The target is a bacterial peptidase A2 domain-containing protein.

Target sequence: MPITDFPFLCLRKNDVERPWLPVRITNPHTRKHIDTYGLIDTGADDCTMPAFLTEQLGHKLENGTAKPVHTAGGLTTAYSHTTTIEIFDIKQNKVIYSIPDKSIDFSEGLNIVLLGVRSFLDNFTLKINYPKRCFSIKNS

Starting nanobody (the binder), numbered sequentially along the chain: DVQLQESGGGLVQAGGSLRLSCAASGSSFPILLMGWWRQAPGKEREFVARIYFGGDTDLADSVKGRFTISIDSAENTLALQMNRLKPEDTAVYYCFAKAGRDYWGQGTQVTVSS

Every structure and every effect on binding described here comes from computation rather than experiment.

## Step 1: P30A

With P30A, affinity for the target will probably decrease. The binder's Pro30, in CDR1, only grazes the target's Thr36 and Asn111, yet with alanine no reliable binding pose emerges. Proline restricts the backbone, so it may help by shaping the loop. The starting design remains the parent, the best so far, on which each step builds.

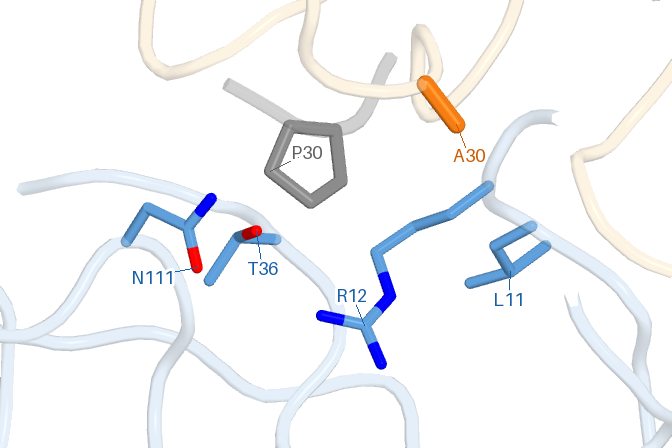
P30A near target Leu11, Arg12, Thr36 and Asn111, laid onto the parent's pose (old side chain gray, new orange, target blue). Only one of the repeated predictions is pictured each time, with dashes for its possible hydrogen bonds; the text follows the consensus of the predictions, so the two can differ.

## Step 2: P30I and Y52F

The P30I/Y52F form is predicted to perform worse than the parent. The binder's Tyr52, in CDR2, rests against the target's Ile90 and hydrogen-bonds to its backbone. Phenylalanine lacks the hydroxyl for that bond, and isoleucine lacks proline's ring. The pose becomes uncertain, and either mutation could be responsible.

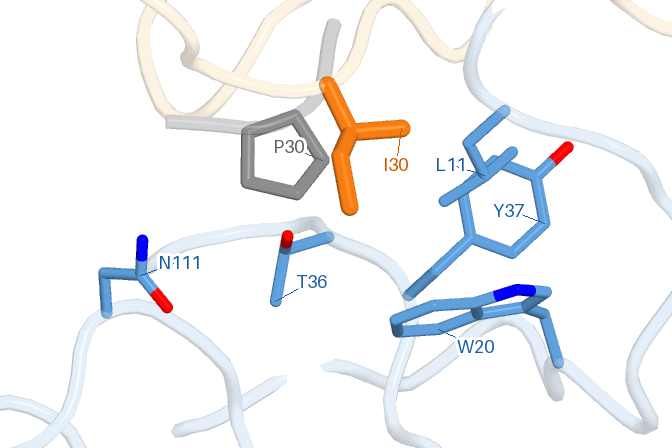
P30I near target Leu11, Thr36, Tyr37 and Asn111.

## Step 3: G100W

Changing to G100W leaves the predicted hold neither tighter nor looser. The binder's Gly100, in CDR3, brushes the target's Ile34, Asp35 and Gln56. Tryptophan instead lies against target Ile90 and Lys91, with the nanobody docked differently. The large ring finds another arrangement without a net gain, so the parent stays.

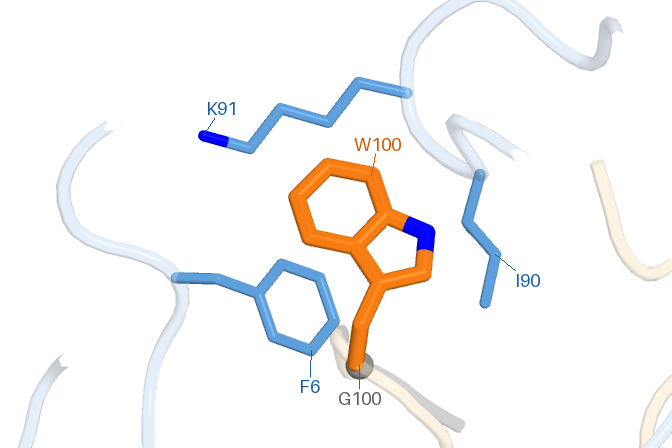
G100W with target Phe6, Ile90 and Lys91, the old binder laid onto the new pose.

## Step 4: P30E

Given P30E, affinity is expected to fall. Glutamate puts a flexible, charged side chain where proline lightly met the target's Thr36 and Asn111, and no dependable pose results. Since neutral alanine also does poorly, charge need not be the cause.

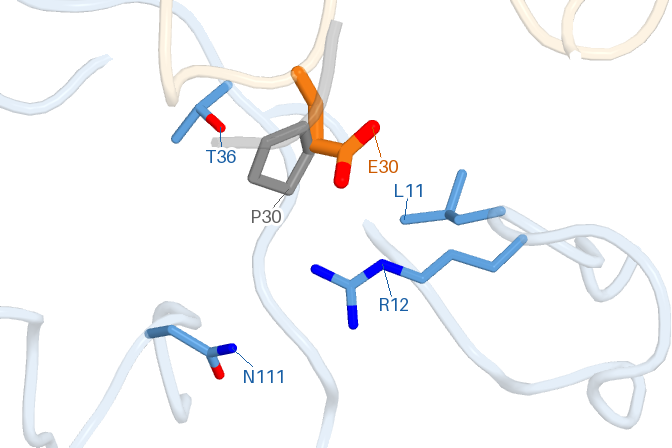
P30E near target Leu11, Arg12, Thr36 and Asn111.

## Step 5: P30I

Against the target, P30I alone is modelled as worse than the parent. The pose is again uncertain, so step 2's setback does not require Y52F. Hydrophobic bulk apparently cannot stand in for proline here.

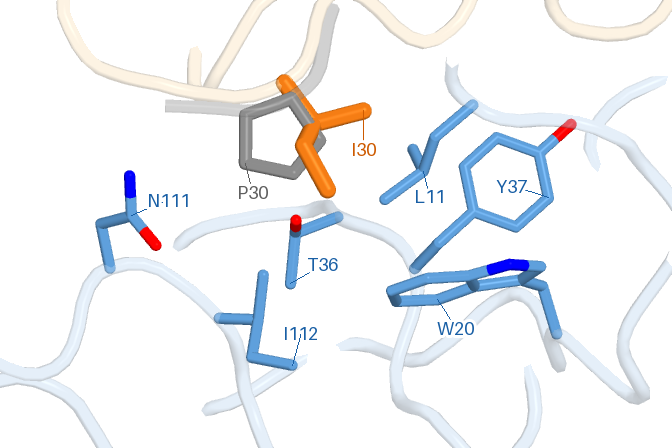
P30I near target Leu11, Trp20, Thr36, Tyr37 and Asn111.

## Step 6: P30S and Y52F

The mutations are P30S and Y52F, and the predicted hold is looser. No trustworthy pose remains in which to judge the serine, or the missing hydrogen bond to the target's Ile90. The result fits a preference for proline but says little about Y52F by itself. The parent is unchanged.

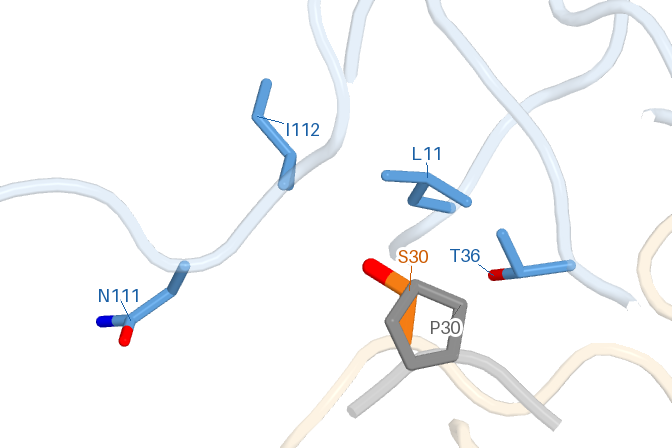
P30S near target Leu11, Thr36, Asn111 and Ile112.

## Step 7: F53L

With F53L, affinity will probably increase. The binder's Phe53, in CDR2, contacts the target's Leu11, whereas leucine reaches Leu9, Leu11 and Tyr37. The smaller, more flexible side chain may fit this hydrophobic patch more easily.

The pose also shifts. Binder Pro30 settles against target Tyr37, and binder Lys98 meets target Asp35, although it also nears the like-charged Arg24. Binder Phe29 leaves target Thr36. F53L is carried forward.

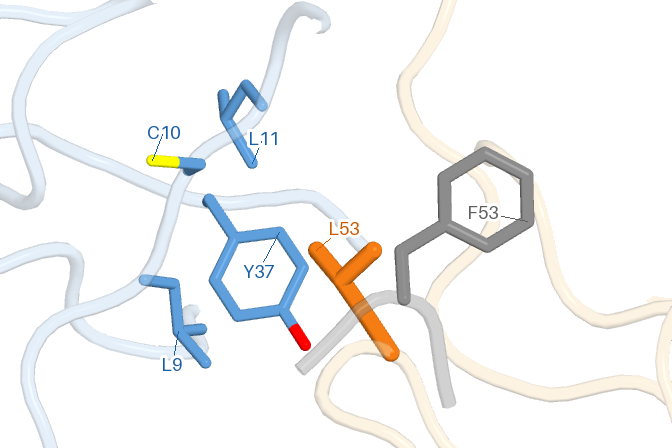
F53L with target Leu9, Cys10, Leu11 and Tyr37.

## Step 8: F29L and L53S

The F29L/L53S form is predicted to outperform the parent. In CDR1, the binder's Phe29 lies against the target's Ile34 and the helix residues Phe52, Leu53 and Gln56. Leucine keeps just the hydrophobic Phe52 and Leu53. At binder position 53, serine trades nonpolar packing for a hydrogen bond to target Tyr37.

Binder Lys98 stops packing against target Asp35, but binder Asp102 is no longer close to that same acid, which may ease repulsion. The credit cannot be divided, and both mutations enter the parent.

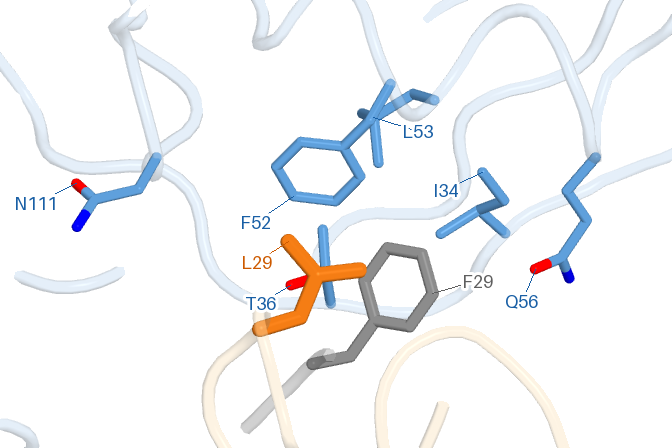
F29L with target Ile34, Phe52, Leu53 and Gln56.

## Step 9: L29I and D56K

Combining L29I and D56K makes the modelled hold far looser. The binder's Asp56, in CDR2, forms a salt bridge with the target's Lys91, and lysine would set positive against positive. Isoleucine branches closer to the backbone than leucine and may fit target Phe52 and Leu53 less well. With no reliable pose, neither explanation can be singled out, and the pair is dropped.

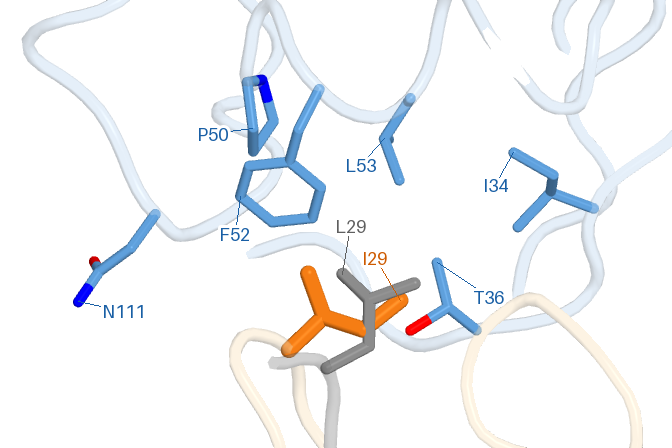
L29I near target Ile34, Thr36, Phe52 and Leu53.

## Step 10: L32D

With L32D, affinity is expected to fall sharply. The binder's Leu32, in CDR1, nestles among the target's Asp35, Thr36, Tyr37, Phe88 and Ile90. With aspartate, no convincing pose is found. A carboxylate here would probably be stripped of water, in largely nonpolar surroundings and beside another acid. Leucine stays.

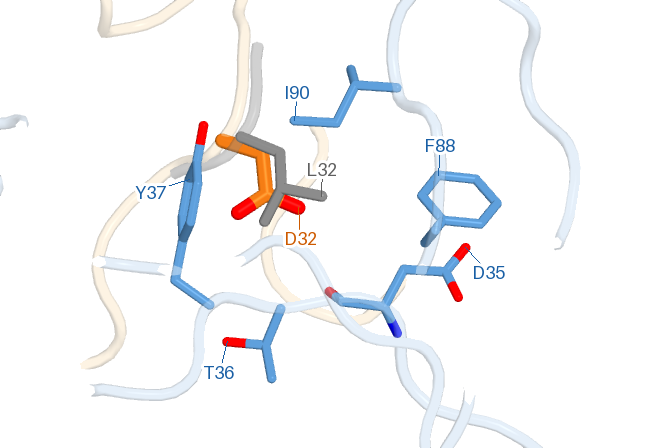
L32D laid onto the parent's pose, with target Asp35, Thr36, Tyr37, Phe88 and Ile90.

## Step 11: S28I

The S28I form is predicted to perform on a par with the parent. Serine and isoleucine at this CDR1 position both rest on the target's Phe52. The extra hydrophobic bulk finds no new partner, which may explain the tie, and serine is kept.

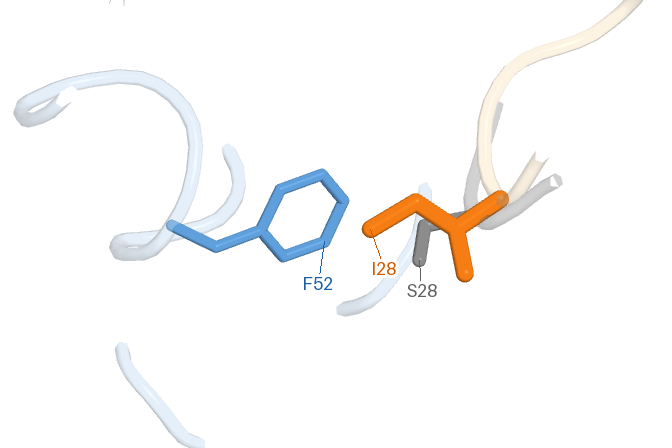
S28I with target Phe52.

## Step 12: L29E

The mutation is L29E, and the computed hold loosens. Glutamate gives up leucine's packing on the target's Phe52 and Leu53 and hydrogen-bonds to Thr36 instead. That bond seemingly does not repay the lost hydrophobic contact and the cost of bringing a charge near this patch. The parent keeps leucine.

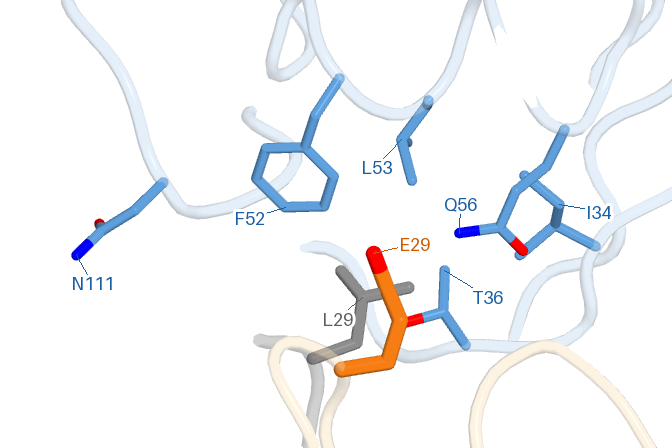
L29E with target Thr36, Phe52 and Leu53.

## Step 13: K98Y

Given K98Y, affinity will probably decrease. In the parent, the binder's Lys98, in CDR3, forms a salt bridge with the target's Asp35. Uncharged tyrosine cannot, and it lies against target Leu9 in a shifted pose. Binder Ser53 also loses its hydrogen bond to target Tyr37, so the cost may extend beyond the charge pair. Lysine is retained.

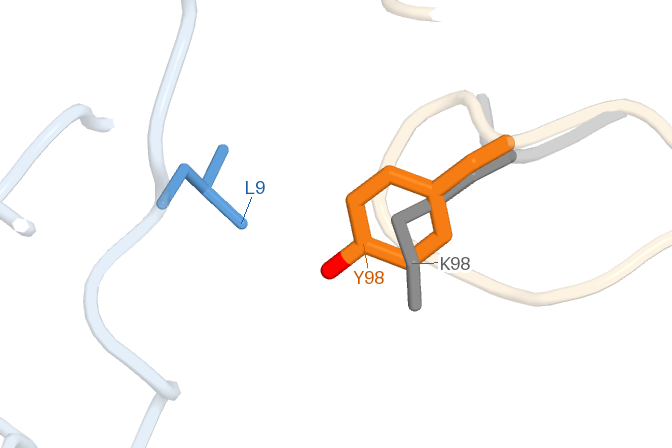
K98Y with target Leu9, the old binder laid onto the new pose.

## Step 14: S53N and R101G

The S53N/R101G form is modelled as better than the parent. At binder position 53, serine's hydrogen bond to target Tyr37 gives way to faint asparagine contacts with Leu9, Leu11 and Tyr37. In CDR3, Arg101 leans on target Gln56, which glycine hardly reaches. These thinner contacts do not explain the gain, and neither mutation is tested alone. Both join the parent.

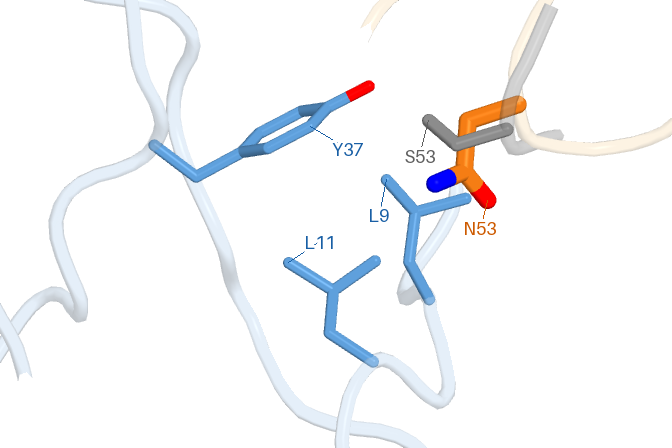
S53N with target Leu9, Leu11 and Tyr37.

## Step 15: P30I and G100W

Together, P30I and G100W loosen the predicted hold. This time the binder's Ile30 keeps proline's contacts with target Leu11 and Tyr37. The parent's Gly100 makes a backbone-to-backbone hydrogen bond with target Asp35. Tryptophan instead covers target Ile34, Thr36, Phe52 and Leu53, with a backbone hydrogen bond to Gln56.

Binder Asn53 gains packing, but binder Ser28, Leu29 and Leu33 lose contact with target Phe52, Leu53 and Ile90, respectively. The ring may crowd CDR1 off the helix, though losing proline could also be the cause. Neither mutation is kept.

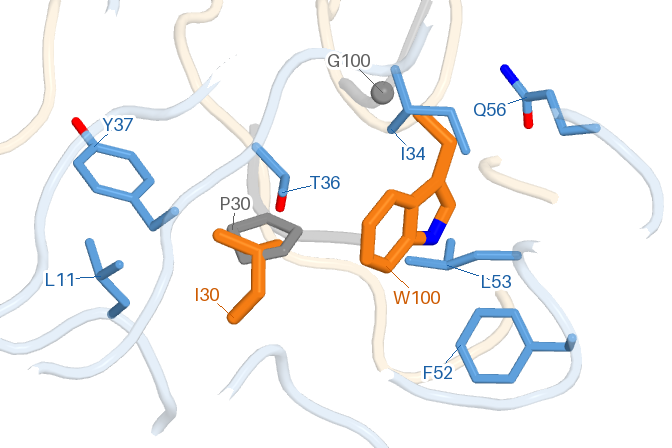
G100W and P30I with target Leu11, Ile34, Tyr37, Phe52, Leu53 and Gln56.

## Step 16: G100N

With G100N, affinity is expected to rise. Glycine's backbone bond to target Asp35 is replaced by hydrogen bonds to target Gln56, through both the asparagine's backbone and its side chain. A compact amide, able to donate and accept, plausibly suits this polar partner better than a bulky ring.

Elsewhere, binder Asn53 settles onto target Leu9 and Leu11, and binder Lys98 is no longer near the like-charged target Arg24, while binder Leu33 leaves target Ile90. G100N is carried forward.

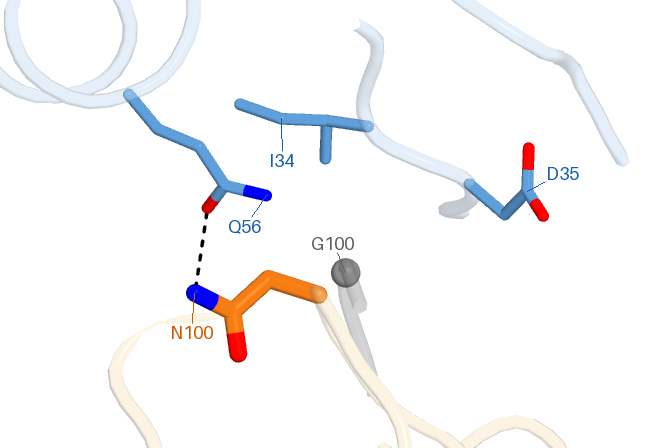
G100N with target Ile34, Asp35 and Gln56.

## Step 17: I31L

The I31L form is predicted to match the parent. Either side chain at this CDR1 position only skims the target's Tyr37. Binder Lys98 loses its salt bridge to target Asp35 and its packing on Phe88 without an evident penalty, a caution against reading too much into any one contact. Isoleucine stays.

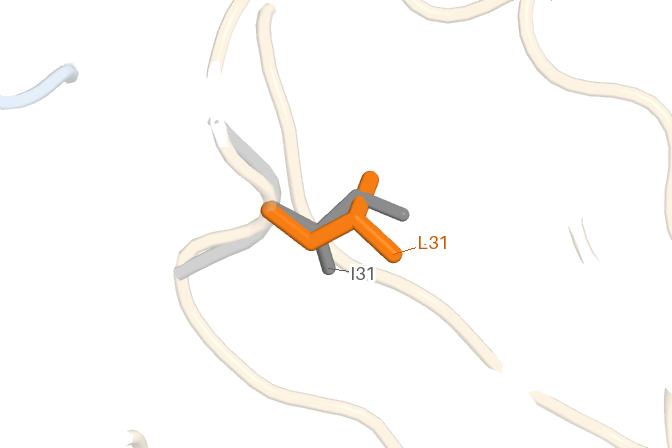
I31L, with no target residue close enough to be drawn.

## Step 18: L29P and D56S

The mutations are L29P and D56S, and the modelled hold is far looser. Proline loses leucine's grip on target Phe52 and Leu53 and makes no steady contact. Serine gives up the salt bridge and only grazes target Lys91. Binder Ser28 and Pro30 also part from target Phe52 and Tyr37, suggesting a disturbed CDR1, although binder Leu33 regains target Ile90. Either mutation could drive the loss, and both are discarded.

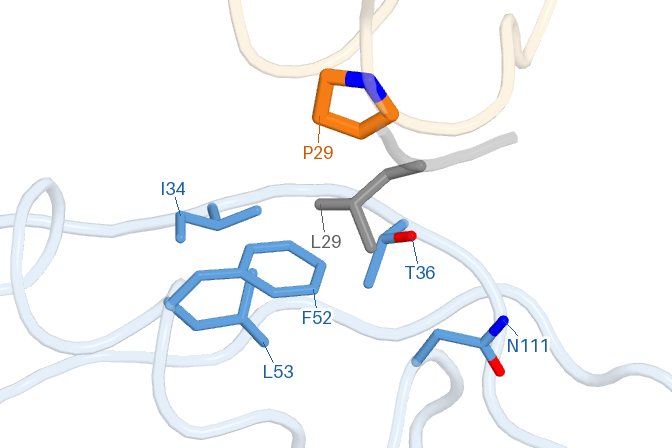
L29P near target Ile34, Thr36, Phe52 and Leu53.

## What the target wants

The best design comes from step 16 and carries F29L, F53N, G100N and R101G. Its interface is modelled with confidence, and it is predicted to bind far better than the start.

Final sequence: DVQLQESGGGLVQAGGSLRLSCAASGSSLPILLMGWWRQAPGKEREFVARIYNGGDTDLADSVKGRFTISIDSAENTLALQMNRLKPEDTAVYYCFAKANGDYWGQGTQVTVSS

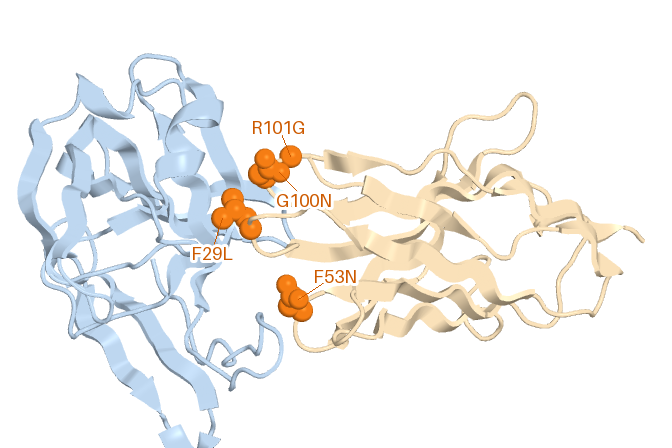
The final complex, target pale blue and binder pale orange, with side chains that differ from the start as orange spheres.

The predictions favor a hydrophobic CDR1, with Leu29 on the target's Phe52 and Leu53, Leu32 against its Asp35–Tyr37 strand and Ile90, and Pro30 by its Leu11 and Tyr37. The binder's Tyr52 adds aromatic packing on target Ile90 and Lys91. At binder position 53 they favor something smaller than phenylalanine, and the final asparagine both packs on target Leu9 and Leu11 and hydrogen-bonds to Tyr37.

The favored polar contacts pair binder Asn100 with target Gln56, binder Lys98 with target Asp35, and binder Asp56 with target Lys91, though Asp56 is only ever changed alongside position 29.

The predictions argue against acids at binder positions 29 and 32, replacing Pro30, and tyrosine at 98. Extra bulk at 28 and tryptophan at 100 bring no predicted benefit.